# Fitting a minibinder to an arginine-rich face of CysQ

The site on the bacterial 3'(2'),5'-bisphosphate nucleotidase CysQ posed a problem of mixed chemistry. Its helices were crowded with arginines, a neighbouring strand and loop carried aspartates, and small nonpolar patches lay among the charges. A 72-residue minibinder had to accommodate all of these in one pose.

Target sequence: MPSAAISKKNVGRAARRGRIAPKKTGAQEPVAMDAGLEREVEVARSAALAAGRILLRHYRRGSYKVGSKGYDNPVTTADLEADRTIKRMLTRAFPDYGWLSEETADTSDRLGRRRVWIVDPLDGTKEFIKGIPEFCVAIALVERGAPILGITYNPVKDEMFWAARGMGCHLNDDAVRVTRTRVLKRARVLASRSETARGEWEVYRGVLRVSPTGSVAYKLALVAGGKADATFSRTPKNEWDIAAGAALVTEAGGMMTDIRGRAMRFNQKRTVRSGMIASNGLLHQALVKAASIQTNGE

Starting binder: DEIERFLADLEEDLADLLRRQRRRRRRRGRRGRTPAARAWDRLTLRAFFRAAASELEYPLEEQAERRRRRRR

A model of the two together, with the target as the first chain:
């Protein structure tokens, strides 16, 4: 039996190691050398839960102050507290990994790191302020430009979507996958509430079944979890908004690209990406075409 | 007093976590009582306490750092 395969599932137990046959030359073949991402998942899950606790406390008590980072871009003291907590936990556990988040000043240090945490402590700040439970903590681990771990935690609904390379996608203790919808006309597509309020989705009336939903990170998780077929946006997105969702959608068997259907790389010098499409994969090419429909000036 | 407030908040958060776990188990019936569901609940509790330990360490280290800066 090849011992090189990662034959243990997440539920594998140390008690079975005593029956492992002697290893051949090259005992730590790539299939046997699964250093895995179990520790990264464990610590990131703890960080997401801690940040979620902070957000939920402020959300329920109304005990935060609201500021602004620019036009239509609010921030709260809850955001800042959650960011500090996640950063402390992750950087202490993994001092050699780089760091990028919405609420921490960026530096070039991360560009030379093999692995970088990319974090949004509160995606959906507008929804948070309005009392709409469509906001989440988003944590991604990126390796050489590729998201290899993603966690999106909605603390109000207690929904922890998580995925890591080779481990599939999960909602809490359930394995989840994207939908199997093949026909665009019947496709359920999640849209930005802000874009919808501006009328940017009217052009899709009669083509897509559009549902306004807050938080881009949450919409990506819902697609990964099979709760909708796709989501897309032409609005530029920061890496911290979408990196975790990219890992989730990929591990759930879906597809995520830029708005033109091309692969995206993360941990780039410029942290802004020009929109994105995430889908069950089966609809992806049709959605690339649908997203090319002109909505300029709306 | 800071520690007492921290412990009070922690107690409240733990009670909330346990209530949410019980509600989820009830909604899911048999699926909420599987070995996988129990393992998830245990991992969630472990994650909760790991976070709590980290939160306690940070204030102590920050206080010590402030003392060092003031004495320089």
């Amino acid at each position: 039996m090849p011992s090189a395969a990662i034959s243990k599932k997440n539920v594998g137990r140390a008690a079975r190691r005593g029956r492992i046959a002697p290893k051949k030359t090259g005992a730590q073949e790539p299939v046997a050398m699964d250093a895995g991402l179990e520790r990264e998942v464990e610590v990131a899950r703890s960080a997401a839960l801690a940040a979620g606790r902070i957000l939920l406390r402020h959300y329920r008590r109304g005990s935060y102050k609201v500021g602004s980072k620019g036009y239509d871009n609010p921030v709260t003291t809850a955001d800042l507290e959650a960011d500090r907590t996640i950063k402390r936990m992750l950087t202490r556990a993994f001092p050699d990994y780089g760091w990028l988040s919405e609420e921490t000043a960026d530096t070039s240090d991360r560009l030379g790191r093999r692995r970088v945490w990319i974090v949004d402590p509160l995606d959906g700040t507008k929804e948070f302020i309005k009392g709409i439970p469509e906001f989440c903590v988003a944590i991604a681990l990126v390796e050489r430009g590729a998201p290899i771990l993603g966690i999106t935690y909605n603390p109000v609904k207690d929904e922890m979507f998580w995925a890591a390379r080779g481990m599939g996608c999960h909602l809490n203790d359930d394995a989840v996958r994207v939908t199997r919808t093949r026909v665009l006309k019947r496709a359920r597509v999640l849209a930005s509430r802000s874009e919808t309020a501006r009328g940017e989705w009217e052009v899709y009336r009669g083509v897509l079944r559009v549902s306004p939903t807050g938080s881009v990170a949450y919409k990506l998780a819902l697609v990964a979890g099979g709760k909708a077929d796709a989501t897309f946006s032409r609005t530029p997105k920061n890496e911290w908004d979408i990196a975790a969702g990219a890992a989730l959608v990929t591990e759930a068997g879906g597809m995520m690209t830029d708005i033109r259907g091309r692969a995206m790389r993360f941990n780039q010098k410029r942290t802004v990406r020009s929109g994105m499409i995430a889908s069950n994969g089966l609809l992806h090419q049709a959605l690339v075409k649908a997203a090319s429909i002109q909505t300029n000036g709306e | 007093d800071e520690i007492e407030r921290f412990l009070a908040d922690l107690e409240e958060d733990l009670a909330d976590l346990l209530r949410r776990q019980r509600r989820r188990r009830r909604r899911r019936g048999r699926r909420g009582r599987t070995p996988a569901a129990r393992a998830w609940d245990r991992l969630t509790l472990r994650a909760f306490f790991r976070a709590a330990a980290s939160e306690l360490e940070y204030p102590l280290e920050e206080q010590a750092e402030r003392r060092r800066r003031r004495r320089r």

Nothing was measured in the lab: structures and outcomes alike were computed by a prediction model. At each step, a script made substitutions in the best design so far, called the reference, and the variant was compared with it.

## 1. Glu55Gln

Glu55Gln made the binder far less likely to bind, by the model. Glu55, in the binder's second helix, had only grazed the target's Ala50 and Arg88, and the variant could not be placed with confidence. Removing a negative charge near arginines may have mattered, but such faint contacts did not explain so large a loss. The starting design remained the reference.

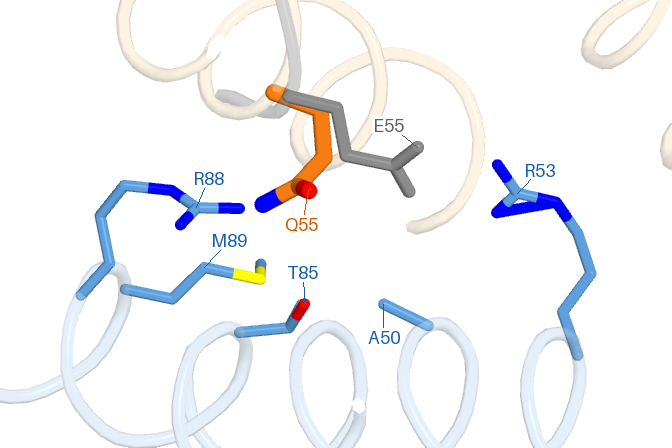
Glu55Gln laid onto the earlier pose, with the old side chain in gray, the new one in orange and target residues Ala50, Arg53, Thr85, Arg88 and Met89 in blue. Throughout, dashed lines are the polar contacts of just the one model drawn; the discussion ignores those that don't recur across predictions.

## 2. Leu43Arg and Tyr58Met

Leu43Arg and Tyr58Met, both in the second helix, together came out far behind in the prediction. Binder Leu43 had brushed the target's Arg45, while Tyr58 had rested against its Arg88. The pair put a positive charge near one arginine and took an aromatic ring from another. No reliable pose emerged, the effects could not be separated, and neither substitution was kept.

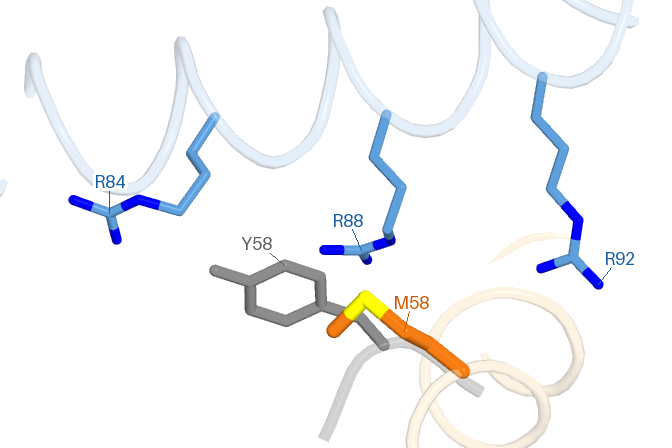
Tyr58Met beside target residues Arg84, Arg88 and Arg92.

## 3. Asp16Asn

With Asp16Asn, predicted binding was greatly reduced. Asp16, in the binder's first helix, had formed a salt bridge with the target's Arg60, whereas the variant had no dependable placement. Asparagine is about the same size but neutral, which suggested that the charge itself mattered here. Asp16 stayed.

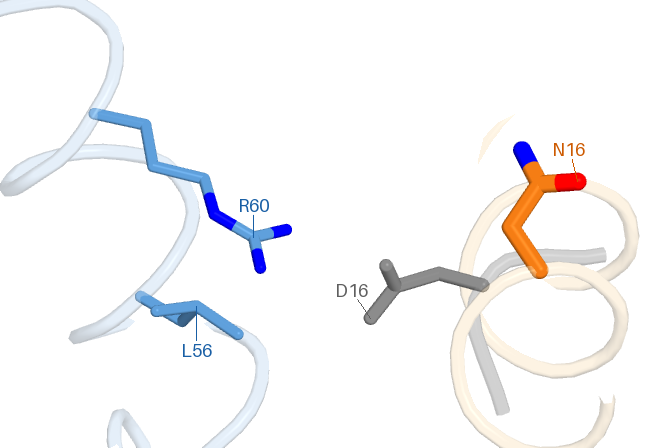
Asp16Asn laid onto the earlier pose, near target residues Leu56 and Arg60.

## 4. Ala51Asp

Ala51Asp came out behind in the prediction. Binder Ala51, in the second helix, had nestled against the target's Ala50 and Met89. Aspartate still touched Ala50 and made a salt bridge to the target's Arg53, but it left Met89 and the pose shifted.

Binder Asp13 lost its own bridge to Arg53, and binder Arg28 lost its bridge to the target's Asp173. Binder Trp40 traded the target's Trp162 for Leu49 and Asp158. A carboxylate probably suited this nonpolar spot poorly, and the variant was dropped.

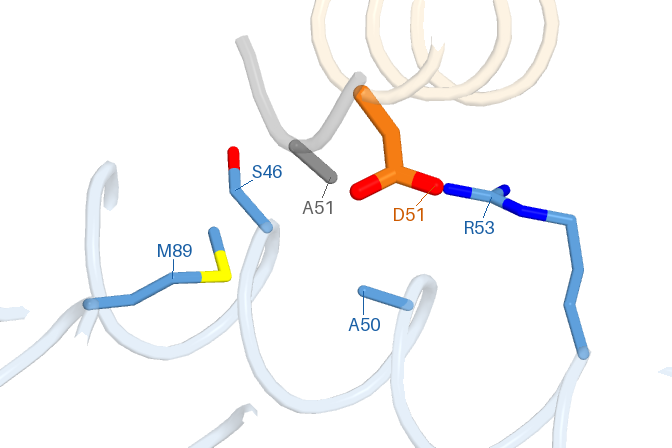
Ala51Asp among target residues Ser46, Ala50, Arg53 and Met89.

## 5. Arg20Met

Predicted binding was reduced by Arg20Met, in the first helix. Binder Arg20 had leaned on the target's Asp158 while lying close to the like charge of its Arg60. Methionine kept the Asp158 contact and removed that possible repulsion, so the contacts gave no clear reason for the decline. A positive group may simply have been the better neighbour for an aspartate. Arg20 was retained.

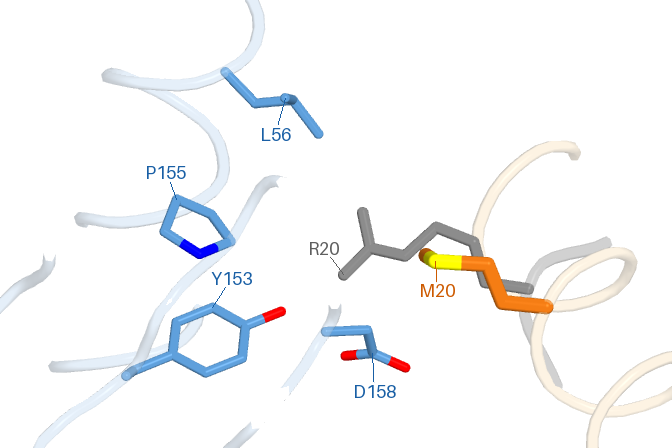
Arg20Met with target residues Leu56, Tyr153, Pro155 and Asp158.

## 6. Leu43Arg and Ser54Val

Leu43Arg and Ser54Val, both in the second helix, made the design far more likely to bind, by the model. Binder Ser54 had scarcely reached the target's Arg88 and Met89, whereas valine sat against both. Its branched hydrocarbon plausibly suited the methionine and the aliphatic stem of the arginine. Binder Arg43 lay near the target's Arg45, a pairing of like charges with no obvious benefit.

The pose shifted. Binder Thr44 gained a hydrogen bond to the target's Arg45, binder Ala47 gained a backbone hydrogen bond to Ser46, and binder Phe48 settled against Arg53. Valine offered the simpler explanation, but neither substitution was tried alone. Both were carried into the new reference.

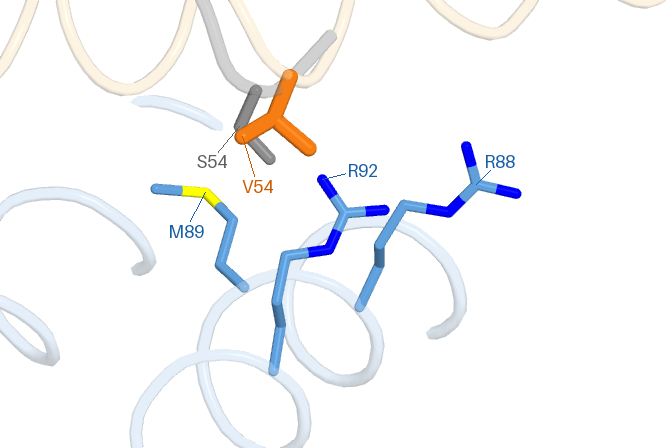
Ser54Val next to target residues Arg88, Met89 and Arg92.

## 7. Arg20Ala

Arg20Ala left the binder less likely to bind, by the model. In the new reference, binder Arg20 formed a salt bridge with the target's Asp158 and hydrogen bonds to its Tyr153 and the backbone of Pro155 and Val156. Alanine merely touched Asp158, and the bond between binder Ala47 and target Ser46 also disappeared.

As with methionine, the likely cost was the missing guanidinium group, whose polar interactions seemed to outweigh its closeness to the target's Arg60. The reference stood.

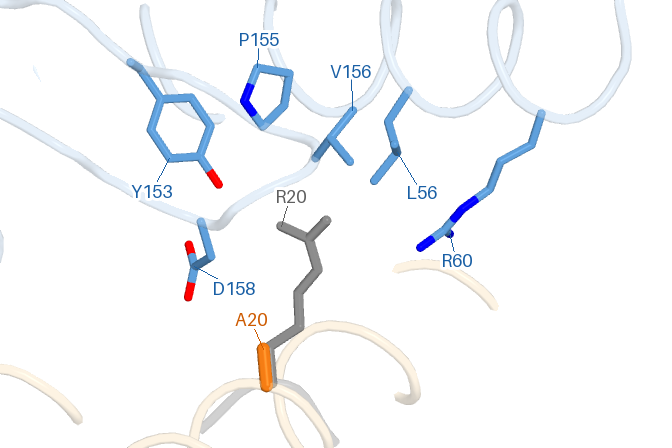
Arg20Ala with target residues Leu56, Arg60, Tyr153, Pro155, Val156 and Asp158.

## 8. Arg43Trp and Glu55Pro

The combination of Arg43Trp and Glu55Pro fell far behind in the prediction. In the reference, binder Arg43 sat near the target's Arg45, and binder Glu55 now formed a salt bridge with its Arg53. The variant had no trustworthy pose. Proline lacks the backbone NH that a helix needs and may have distorted the second helix, but the bulky tryptophan could also have been responsible. Both were discarded.

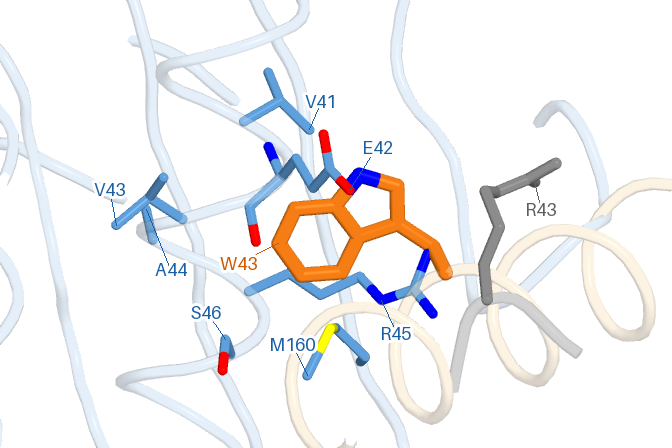
Arg43Trp laid onto the earlier pose, near target residues Glu42, Arg45, Ser46 and Met160.

## 9. Arg20Leu and Tyr58Phe

Predicted binding dropped sharply with Arg20Leu and Tyr58Phe. Leucine, in the first helix, still touched the target's Asp158 but made none of the arginine's polar bonds. In the second helix, Tyr58 had lain against the target's Arg84 and Arg88 and hydrogen-bonded to the Arg84 backbone. Phenylalanine, lacking the hydroxyl, kept only the Arg88 contact.

Elsewhere, binder Ala47 lost its bond to target Ser46, binder Ala51 left target Ala50, and binder Arg19 approached the like charge of target Arg60. The drop exceeded those from replacing Arg20 alone, hinting that the hydroxyl mattered, although leucine might itself have fitted worse. Neither was kept.

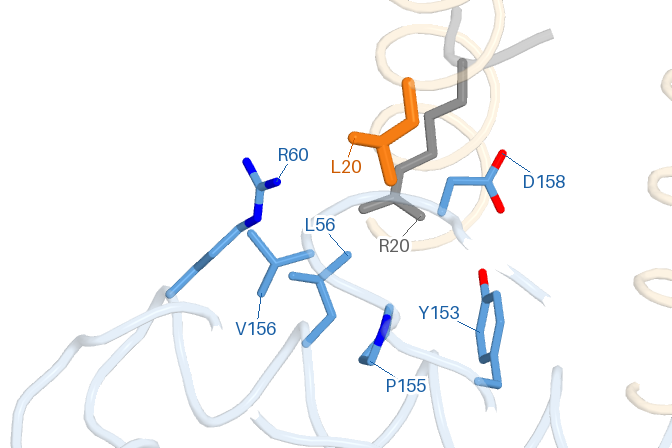
Arg20Leu with target residues Leu56, Arg60, Tyr153, Pro155, Val156 and Asp158.

## 10. Arg43Asn and Ala51Gly

Arg43Asn with Ala51Gly was much less likely to bind, by the model. The binder adopted a different pose, in which neither of these second-helix residues held a lasting contact. Asparagine removed the positive charge near the target's Arg45, while glycine removed the methyl group that had met its Ala50 and Met89. Glycine also tends to loosen helices. That made it a plausible cause, though not an isolated one, and the reference was unchanged.

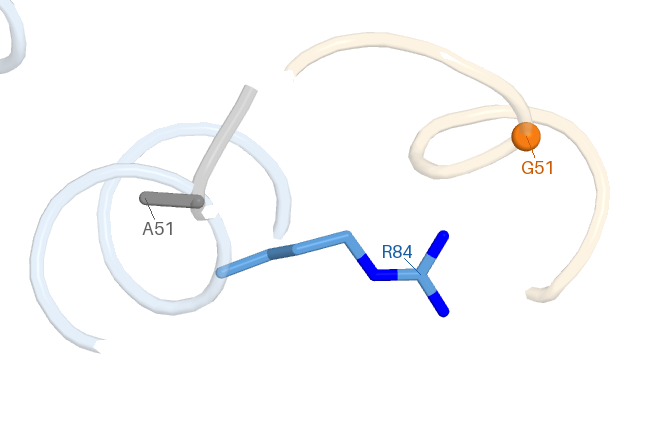
Ala51Gly, with the old binder laid onto the new pose and target residue Arg84 drawn.

## 11. Glu12Val

Predicted binding was essentially unchanged by Glu12Val. Binder Glu12, in the first helix, had formed a salt bridge with the target's Arg61, and valine found no consistent partner. The bridge therefore appeared dispensable, perhaps because exposed ion pairs gain little over contact with water. With no advantage shown, valine was not adopted.

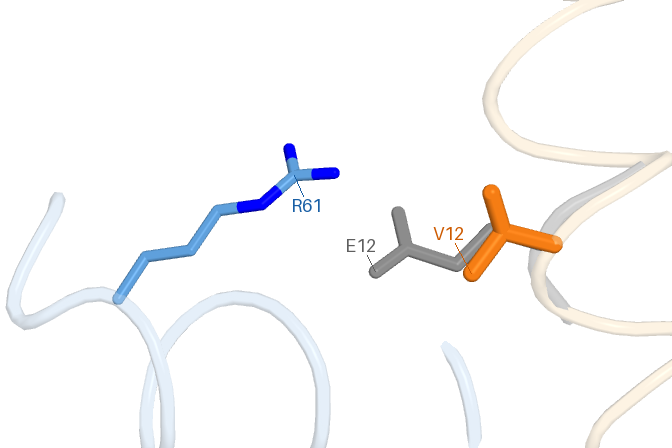
Glu12Val beside target residue Arg61.

## 12. Trp40His

Trp40His put the design far behind in the prediction. Binder Trp40, in the second helix, had spread across the target's Arg45, Trp162, Asn172 and Asp173. The smaller histidine reached only Asp173, to which it made a hydrogen bond.

The pose moved, breaking the links from binder Arg28, Thr44 and Ala47 to the target's Asp173, Arg45 and Ser46, respectively. The broad indole ring probably anchored this end of the interface in a way that a new hydrogen bond could not replace. Trp40 stayed.

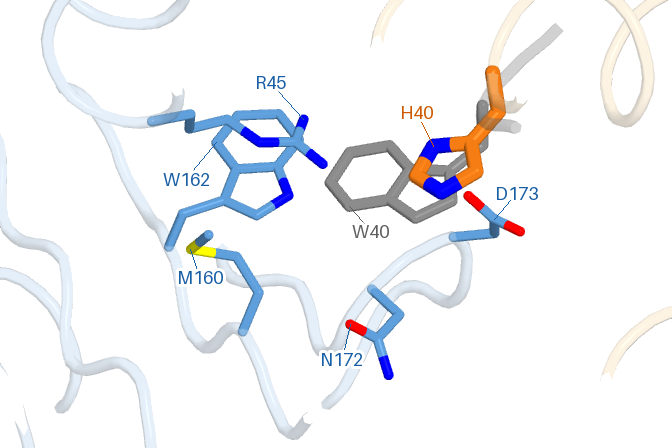
Trp40His among target residues Arg45, Met160, Trp162, Asn172 and Asp173.

## 13. Ala37Leu and Phe48Trp

After Ala37Leu and Phe48Trp, predicted binding was severely reduced. Both enlarged side chains in the second helix, where binder Ala37 had skimmed the target's Asp173 and binder Phe48 had rested on its Arg53. Crowding at either position was possible, but the model gave no convincing pose from which to judge. The pair was set aside.

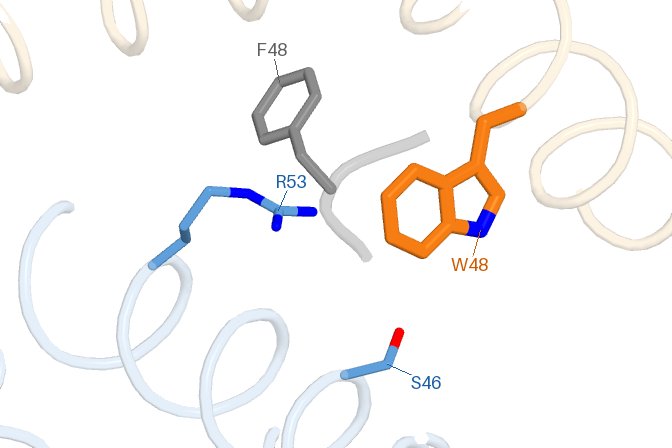
Phe48Trp laid onto the earlier pose, near target residues Ser46 and Arg53.

## 14. Glu55Gln

Glu55Gln, now made alongside Arg43 and Val54, came out ahead in the prediction and was kept. Binder Glu55 had formed a salt bridge with the target's Arg53, while glutamine only lightly touched its Ala50, Ile54 and Thr85. The hydrogen bond from binder Thr44 to target Arg45 was also lost.

These contacts did not account for the gain. The same substitution had done very poorly in step 1, so its effect depended on the surrounding sequence, perhaps through the pose shift in step 6.

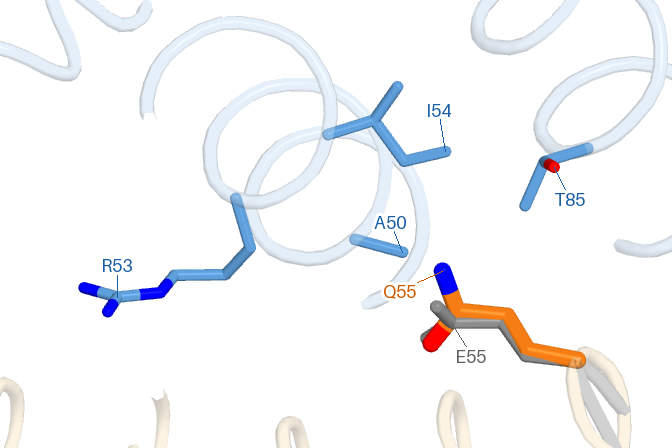
Glu55Gln with target residues Ala50, Arg53, Ile54 and Thr85.

## The resulting design

The best design carried Leu43Arg, Ser54Val and Glu55Gln. It came out far ahead of the start in the prediction, with a confidently modelled interface.

Final binder: DEIERFLADLEEDLADLLRRQRRRRRRRGRRGRTPAARAWDRRTLRAFFRAAAVQLEYPLEEQAERRRRRRR

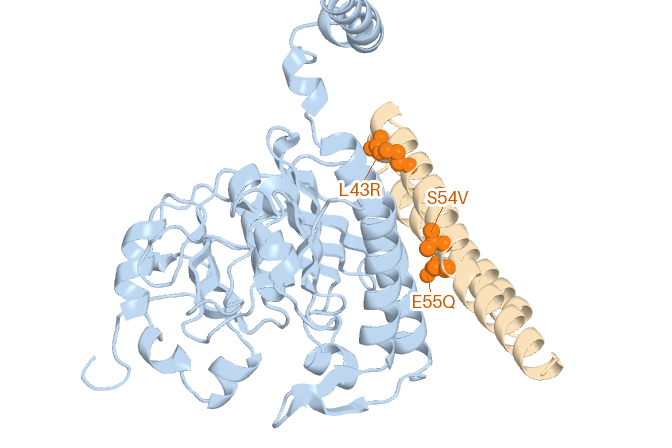
The final complex, with the target in pale blue, the binder in pale orange and the side chains that differ from the start as orange spheres.

## What the predictions favored on this target

Along the binder's first helix, the predictions favored charges that complemented the target. Binder Asp16 faced target Arg53 and Arg60 in the final model, and its neutral replacement had fared badly. Binder Arg20, which engaged Asp158 and the nearby loop backbone, did better than nonpolar residues. Binder Asp9 and Asp13 also paired with target arginines, and Arg24 and Arg28 with loop aspartates, but none was varied. Glu12 appeared replaceable.

Along the second helix, the predictions favored a large aromatic at binder position 40, covering the target's Met160 and Trp162 region, and a small nonpolar residue at 51, against its Ala50 and Met89. Valine at 54 and tyrosine at 58 fitted around target Arg88, though neither was tested alone, and the role of binder Arg43 remained unresolved. Glutamine was preferred at 55 only once Arg43 and Val54 were present.

The clearest things to avoid were neutralizing binder Asp16, stripping the polar head from Arg20, shrinking Trp40 and putting an acid at 51. Proline or glycine in the second helix and extra bulk at 37 or 48 were suspect, but appeared only in pairs. Salt bridges alone were a poor guide, since predicted binding fell when one was added at 51 and rose when one was removed at 55.